# Mutating a minibinder against a Globicatella integrase

The starting design is an 88-residue helical minibinder that sits across loops and helices of a site-specific integrase from Globicatella. The target sequence may represent just one domain of that protein.

Target: MKDEVYQAPYYDAEQLEHFLRCVKAMNNPQEYIMFRVIAYTGIRQGEMCGLRWSDFDELNGTLSIRRTVARGKDYKKIIQTPKTIAGERVIPLDKQTIKDLKEWRKIQREMMLLHGYNTNSPEQFIITNEFNDFQYAAHPYAVLKKVRKTYKIDPITVHGLRHTHVCLLLEAGVSVKEVQDRMGHESTDMVLEVYSHINKKKKKEIGNIFAEHVSQNH

Starting binder: MSESAADKLGLGKYTFEQTAQEVIEQEDVDESGEVTLLELKHFMVDMAPEIKDDVNEFFKEKGLSEMLYKKKTKEELASLLEEFKKEQ

This is the structural model for those sequences.
């Protein structure tokens, strides 16, 4: 029996939009913004859980990735991203994600004030538990499981959303180098692996692509 | 020497079987009861990013890097996690 190369599930654009509509239909604005940001930036779940409002540059429309939440022996640990070559990265955001973050900030302020918490500090976590502390690194998985139980969505993991981000960018013609810079240099092998898979069909067509290009530009 | 790679993954607090069950719950999207070695590796690095190099070395030394597509049961995952801890 032949061994098959396993391809982790990922979404096309229609599946991703359906997923985000389902998350929004859960009527939990924190869960929505969490998956909106993951899907539209490709960051890791721990990086999402570690975001603070000081990481969001509203004027320039960027998110800076400076830390991650990890398991550790106490299951709740923050690891600052090293300030080395690939340690910190800055991710430009689309207009809708910027708008959604601004709306979530207003909602978070109102909701947390009702529970006795002041969330005005730049160091305020974007994603919190009910005690205004950062979430466990596994929190996005727990929410994804809830969405999957509530709605009929195609199977996906949180890694699959990160894979989806890479796949859709490469399909849109963003260069491998630009995708690698966005995902962080520690993800170079993953980006190259996805690139190779996507280009399998194009490898078979390269001869025709060259011939067509030459005849069109003579 | 302070905190081992196994401690950073939480293997001192939870049993190997409990952690393997968490891997299944988070990564088994088709509900087959099994996940690939790649999915185990993703779990380990995501939950404990500090140990990425230790995880990569473990996978290389055990020949797992060539078998990333192979599916593993909960019991097999627990055994791999136990082996990972022993190398600390």
């Amino acid at each position: 029996m032949k061994d098959e190369v396993y391809q982790a599930p990922y979404y096309d654009a229609e599946q991703l939009e359906h997923f985000l509509r389902c998350v929004k239909a859960m009527n939990n604005p924190q869960e929505y913004i969490m998956f909106r940001v993951i899907a539209y930036t490709g960051i890791r779940q721990g990086e999402m859980c570690g975001l603070r409002w000081s990481d969001f540059d509203e004027l320039n429309g960027t998110l800076s990735i400076r830390r991650t939440v990890a398991r550790g022996k106490d299951y709740k640990k923050i690891i600052q991203t090293p300030k080395t070559i690939a340690g910190e990265r800055v991710i430009p955001l689309d207009k809708q994600t910027i708008k959604d973050l601004k709306e979530w900030r207003k909602i978070q302020r109102e909701m947390m004030l009702l529970h006795g918490y002041n969330t005005n500090s730049p160091e305020q976590f974007i994603i919190t538990n009910e005690f205004n502390d950062f979430q466990y690194a596994a929190h996005p998985y727990a929410v994804l499981k809830k969405v999957r139980k509530t709605y009929k969505i195609d199977p996906i993991t949180v890694h699959g959303l990160r894979h989806t981000h890479v796949c859709l960018l490469l399909e849109a013609g963003v260069s491998v180098k630009e995708v690698q810079d966005r995902m962080g240099h520690e993800s170079t092998d993953m980006v190259l692996e996805v690139y190779s898979h996507i280009n399998k069909k194009k490898k078979k067509e390269i001869g025709n692509i060259f011939a067509e290009h030459v005849s069109q530009n003579h | 020497m302070s905190e081992s790679a196994a401690d950073k993954l939480g293997l001192g607090k939870y049993t190997f079987e409990q952690t393997a069950q968490e891997v299944i719950e988070q990564e088994d999207v088709d509900e087959s009861g099994e996940v690939t070695l790649l999915e185990l590796k993703h779990f380990m690095v995501d939950m404990a990013p500090e140990i990425k190099d230790d995880v990569n070395e473990f996978f290389k030394e055990k020949g797992l890097s060539e078998m990333l597509y192979k599916k593993k049961t909960k019991e097999e995952l627990a055994s791999l996690l136990e082996e990972f801890k022993k190398e600390q």

The binder's first helix makes backbone hydrogen bonds with the target loop running from Arg71 to Lys73. Its second helix brings Glu22 to target Arg71 and Gln26 to target Tyr141. From the third, Asp46 reaches target Arg44 and His159, while Lys52 in the fourth meets target Glu186.

All structures here, and all verdicts on whether binding rises, falls or holds, come from computation rather than measurement. Each trial mutates the parent sequence, meaning the best binder so far.

## Trial 1

Q: Binder Asp7 shares a backbone hydrogen bond with target Lys73. Does Asp7Ser help or hurt?

A: Neither, by prediction, so the parent sequence stays. Ser7 has no lasting target contact, and the binder shifts, losing some backbone bonds while its Tyr14 and Thr19 settle against target Arg71. These gains and losses may cancel.

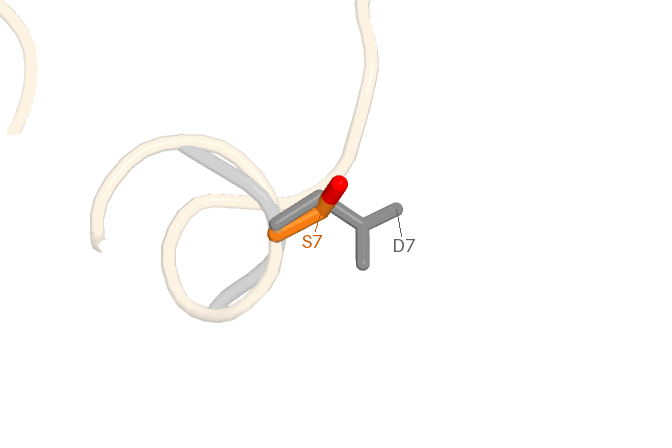
Asp7Ser, with the old binder overlaid on the new pose and no target residue near enough to draw; close-ups show old side chains in gray, new ones in orange and target residues in blue. Here and below, any dashes link polar atoms that lie close in one sampled model; the text follows the consensus of the predictions, so the two can differ.

## Trial 2

Q: The backbone of binder Lys8 bonds to that of target Gly72. True or false: compared with the parent sequence, Lys8Tyr changes predicted binding very little.

A: False; predicted binding deteriorates, and Lys8 is kept. Tyr8 rests against Gly72 without the hydrogen bond. Binder Glu3 and Glu50 also lose their salt bridges to target Lys77, which a new bridge from binder Glu31 to target Arg148 apparently cannot offset.

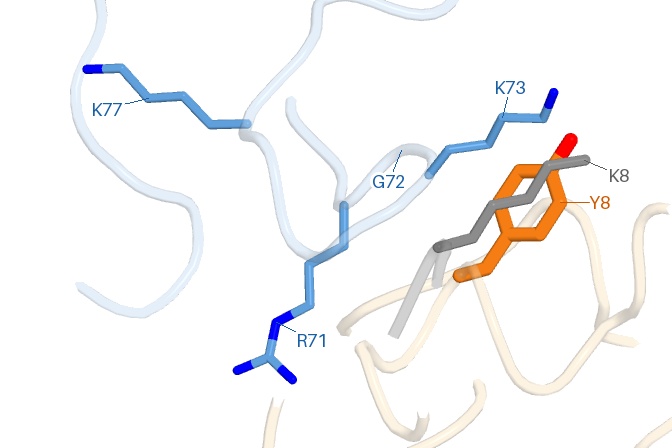
Lys8Tyr beside target Arg71, Gly72, Lys73 and Lys77.

## Trial 3

Q: In the binder's loops, Lys13 grazes target Lys73 and Tyr75, and Val29 lies against target Pro155, Ile156 and Thr157. Estimate whether Lys13Arg + Val29Ala improves, impairs or maintains binding.

A: The prediction is that binding improves, and both mutations enter the parent sequence. Arg13 leans on target Tyr75, while Ala29 still touches Pro155 and bonds through its backbone to target Arg148. The smaller alanine may let its loop settle differently, and arginine's flat end suits an aromatic ring, but neither mutation can be credited alone.

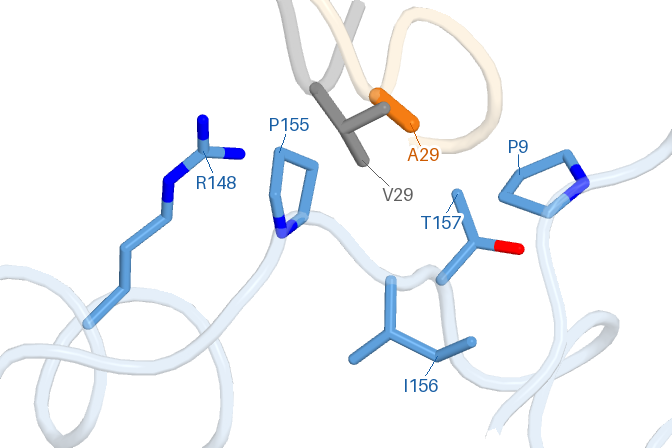
Val29Ala among target Pro9, Arg148, Pro155, Ile156 and Thr157.

## Trial 4

Q: Binder Arg13 now lies against target Tyr75. Does Arg13Trp help or hurt?

A: Neither; modelled binding is about the same, and Arg13 remains. Tryptophan contacts target Lys73 instead, while binder Glu22 picks up a hydrogen bond to Tyr75. This loop position seems able to trade one contact for another.

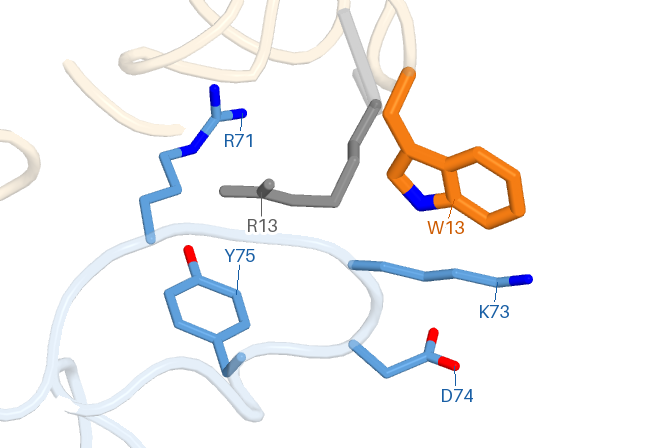
Arg13Trp with target Arg71, Lys73, Asp74 and Tyr75.

## Trial 5

Q: Glu25, in the binder's second helix, touches target Tyr141 and bonds to it through the backbone. True or false: Glu25Lys changes predicted binding very little.

A: False; predicted binding deteriorates sharply, and the mutation is dropped. The variant cannot be placed reliably on the target, so its contacts are unknown. Reversing a negative charge may be costly at a site rich in arginine and lysine.

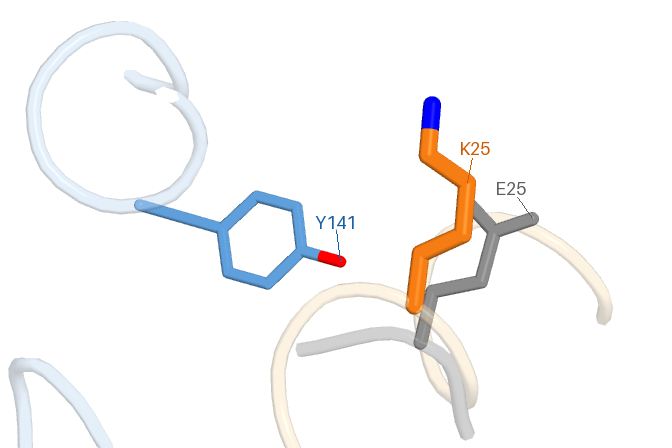
Glu25Lys near target Tyr141.

## Trial 6

Q: Met47, in the binder's third helix, rests on target Arg71. Estimate whether Met47Tyr improves, impairs or maintains binding.

A: Binding is expected to improve greatly, and Tyr47 joins the parent sequence. It keeps the Arg71 contact, reaches target Ala137 and hydrogen-bonds to target Gln45. Tyrosine probably suits this partly polar patch because it combines a broad ring for packing with a hydroxyl that methionine lacks.

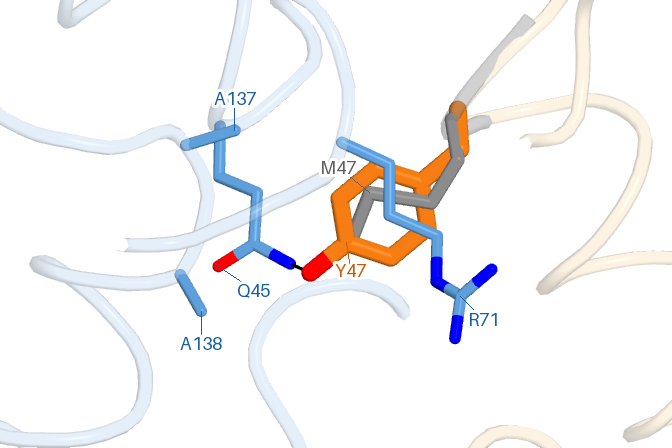
Met47Tyr with target Gln45, Arg71, Ala137 and Ala138.

## Trial 7

Q: Binder loop residue Glu31 forms a salt bridge with target Arg148, and binder Lys52 touches target Glu186 and bonds to Thr188. Does Glu31Asp + Lys52Arg help or hurt?

A: It hurts predicted binding badly, and neither is kept. Asp31 only brushes Arg148, which also loses its bond to binder Ala29. Arg52 retains Glu186 but not the Thr188 bond. Aspartate may be too short for the bridge, although either mutation could be responsible.

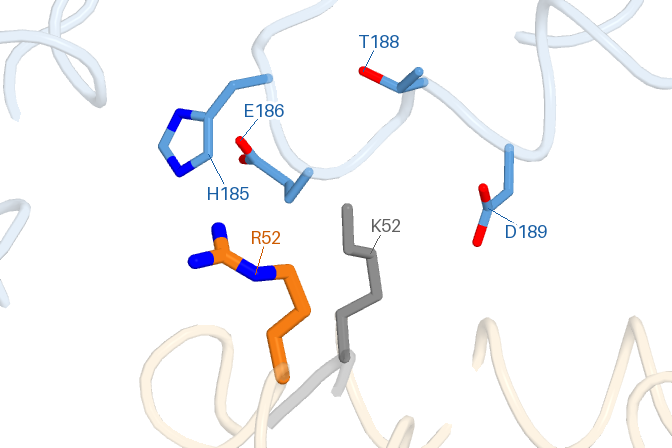
Lys52Arg beside target His185, Glu186, Thr188 and Asp189.

## Trial 8

Q: Leu9, in the binder's first helix, bonds through its backbone to target Arg71. True or false: Leu9Arg leaves modelled binding nearly unchanged.

A: False; modelled binding falls steeply, with no dependable placement, so Leu9 stays. A backbone bond alone does not explain this. Leucine may help seat its helix, or the added charge may be unwelcome near a basic target loop.

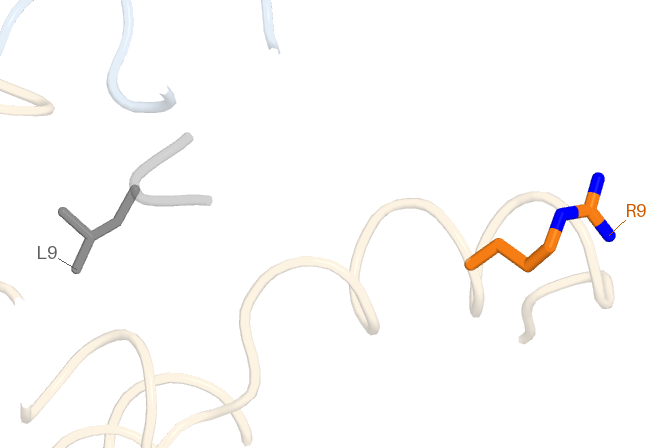
Leu9Arg overlaid on the earlier design's pose, with no target residue near enough to draw.

## Trial 9

Q: Thr19, in the binder's second helix, both touches and hydrogen-bonds to target Arg71. Estimate whether Thr19Gly improves, impairs or maintains binding.

A: It is predicted to impair binding severely, and Thr19 is retained. No convincing complex emerges. Glycine removes the side chain facing Arg71, and its flexibility may also loosen the helix.

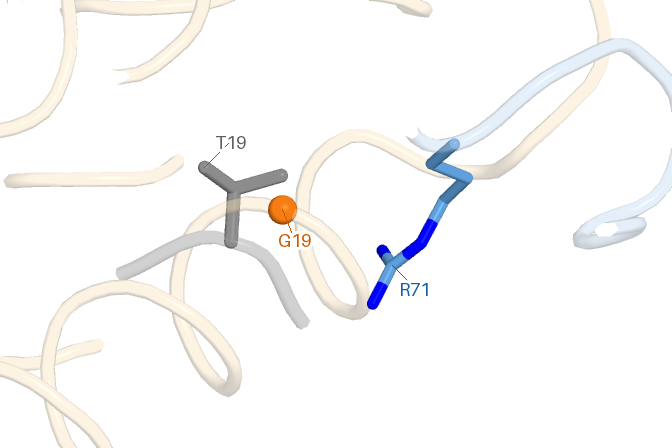
Thr19Gly next to target Arg71.

## Trial 10

Q: Binder Asp46 lies against target Arg44 in a salt bridge and hydrogen-bonds to target His159. Does Asp46Glu help or hurt?

A: It hurts computed binding, so Asp46 stays. Glu46 still touches Arg44 but loses the salt bridge and the His159 bond, bonding instead to the backbone of target Gln45. Since the charge is unchanged, the extra length probably carries the carboxylate out of position.

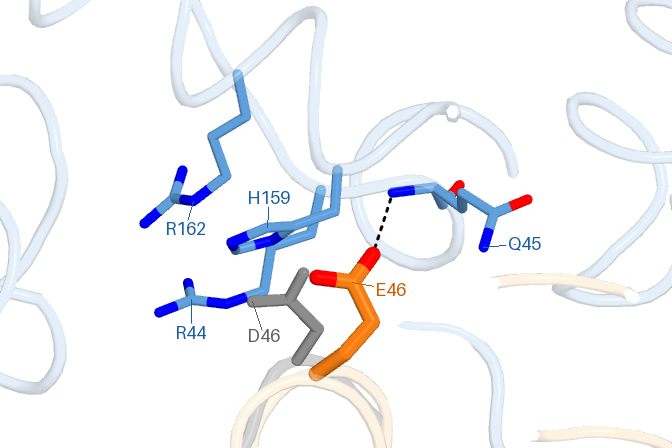
Asp46Glu among target Arg44, Gln45, His159 and Arg162.

## Trial 11

Q: Binder Glu3, near the chain's start, skims target Lys77, and Gln18, in the second helix, skims target Arg71. True or false: Glu3Gln + Gln18Glu changes predicted binding very little.

A: True, and the parent sequence stands. Gln3 holds no persistent contact, and Glu18 remains at the fringe of Arg71. Both positions seem peripheral, and the binder's net charge is preserved.

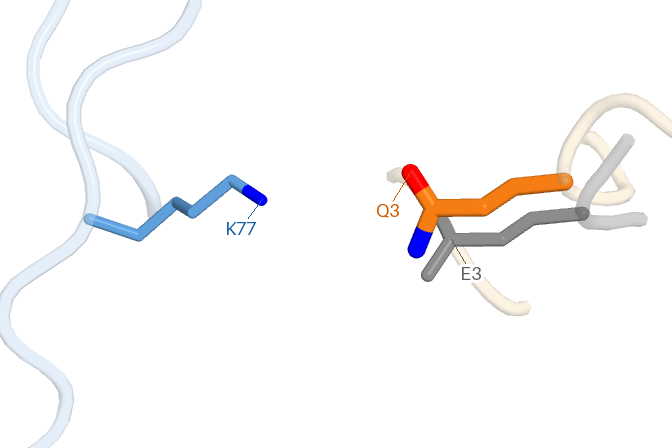
Glu3Gln with target Lys77.

## Trial 12

Q: Binder Leu9 has its backbone bond to target Arg71, and Asn56, in the fourth helix, bonds to target Asp189. Estimate whether Leu9Glu + Asn56Pro improves, impairs or maintains binding.

A: Expected binding is heavily impaired, and both are discarded. The binder finds no trustworthy pose. Charges of both signs have now fared poorly at position 9, suggesting a need for a hydrophobic residue. However, proline could do the damage alone by distorting its helix and removing the Asp189 bond.

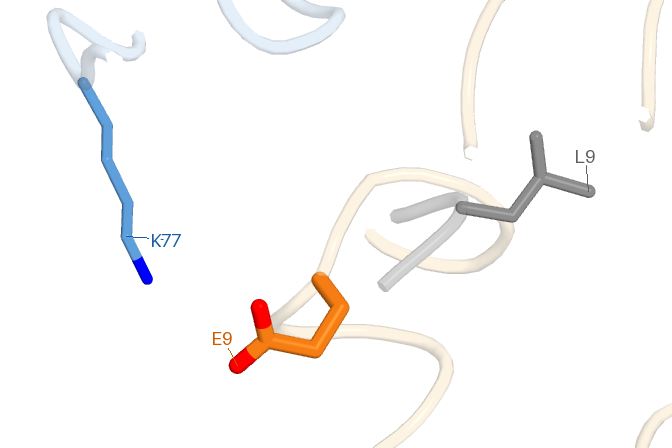
Leu9Glu overlaid on the earlier design's pose, with target Lys77.

## Trial 13

Q: The backbone of binder Glu25 bonds to target Tyr141, and binder Asp46 engages target Arg44 and His159. Does Glu25Arg + Asp46Leu help or hurt?

A: It hurts greatly in the prediction, and neither is adopted. The complex is too uncertain to read contacts from. Arginine repeats the charge reversal of trial 5, and leucine cannot make aspartate's polar bonds, so both may contribute.

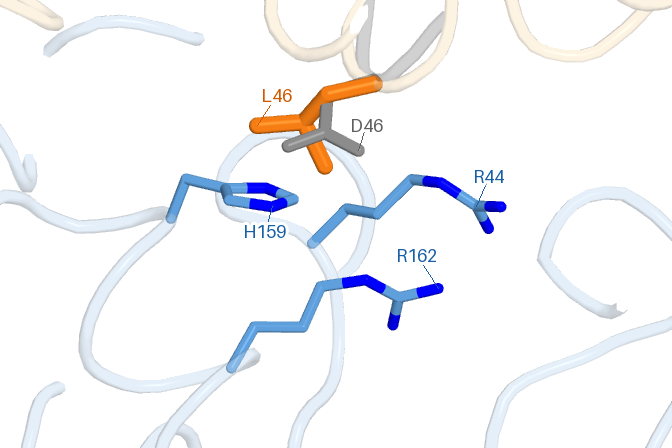
Asp46Leu overlaid on the earlier design's pose, with target Arg44, His159 and Arg162.

## Trial 14

Q: Gln26, in the binder's second helix, hydrogen-bonds to target Gln45 and lies against target Tyr141. True or false: Gln26Val changes computed binding very little.

A: False; computed binding deteriorates markedly, and Gln26 stays. Valine preserves the Tyr141 contact but has no amide to offer Gln45. That lost hydrogen bond is the likeliest cause, though valine also fits helices less well.

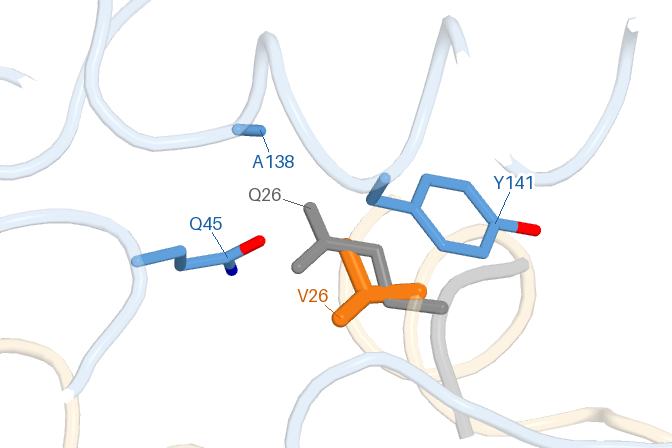
Gln26Val with target Gln45, Ala138 and Tyr141.

## Trial 15

Q: Binder loop residue Tyr14 covers target Arg71 and Gly72, and binder Lys52 meets target Glu186 and Thr188. Estimate whether Tyr14Asp + Lys52Tyr improves, impairs or maintains binding.

A: It is predicted to maintain binding, leaving the parent sequence in place. Asp14 forms a salt bridge with Arg71, while Tyr52 touches Glu186 and bonds to target Asp189. Binder Lys41 and Asp46 gain bridges to target Asp189 and Arg162 respectively, but binder Tyr47 loses its bond to target Gln45. These exchanges may balance out.

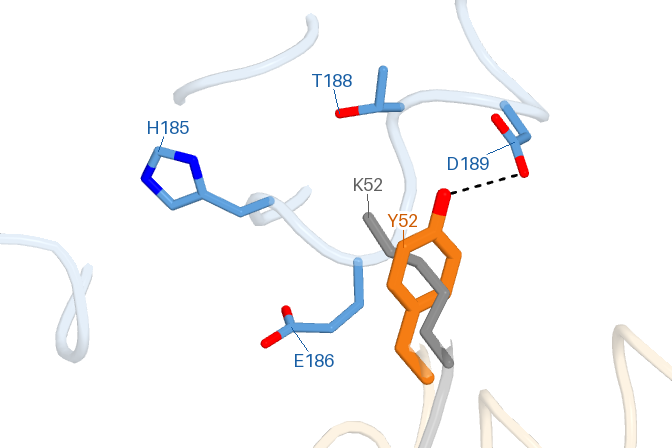
Lys52Tyr beside target His185, Glu186, Thr188 and Asp189.

## What this target wants

The best design comes from trial 6 and carries Lys13Arg + Val29Ala + Met47Tyr. It is predicted to bind far better than the starting design, with a confidently modelled interface.

Final binder: MSESAADKLGLGRYTFEQTAQEVIEQEDADESGEVTLLELKHFMVDYAPEIKDDVNEFFKEKGLSEMLYKKKTKEELASLLEEFKKEQ

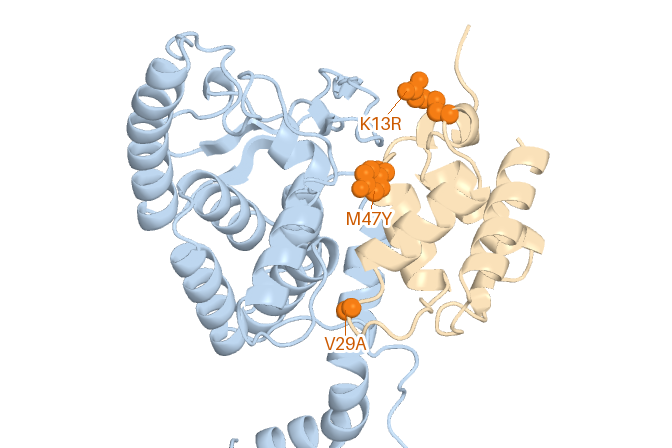
The final complex, with the target in pale blue, the binder in pale orange and the side chains that differ from the start as orange spheres.

The predictions favor a binder that surrounds target Arg71 and hydrogen-bonds to target Gln45. Binder Tyr47 does both, supported by Thr19 and Glu22 at the arginine and Gln26 at the glutamine. They also favor the short acid Asp46 against target Arg44 and His159, leucine at binder position 9 and glutamate at 25. Binder Arg13, Ala29 and Glu31 look useful too, though the evidence for their benefit comes from paired mutations.

Binder positions 3, 7, 13, 14, 18 and 52 tolerate at least one substitution, some only tested in pairs. The predictions disfavor charge at 9, positive charge at 25, tyrosine at 8, glycine at 19, valine at 26 and possibly proline at 56. At this arginine-rich site, an acid appears to need the proper reach as well as the proper charge.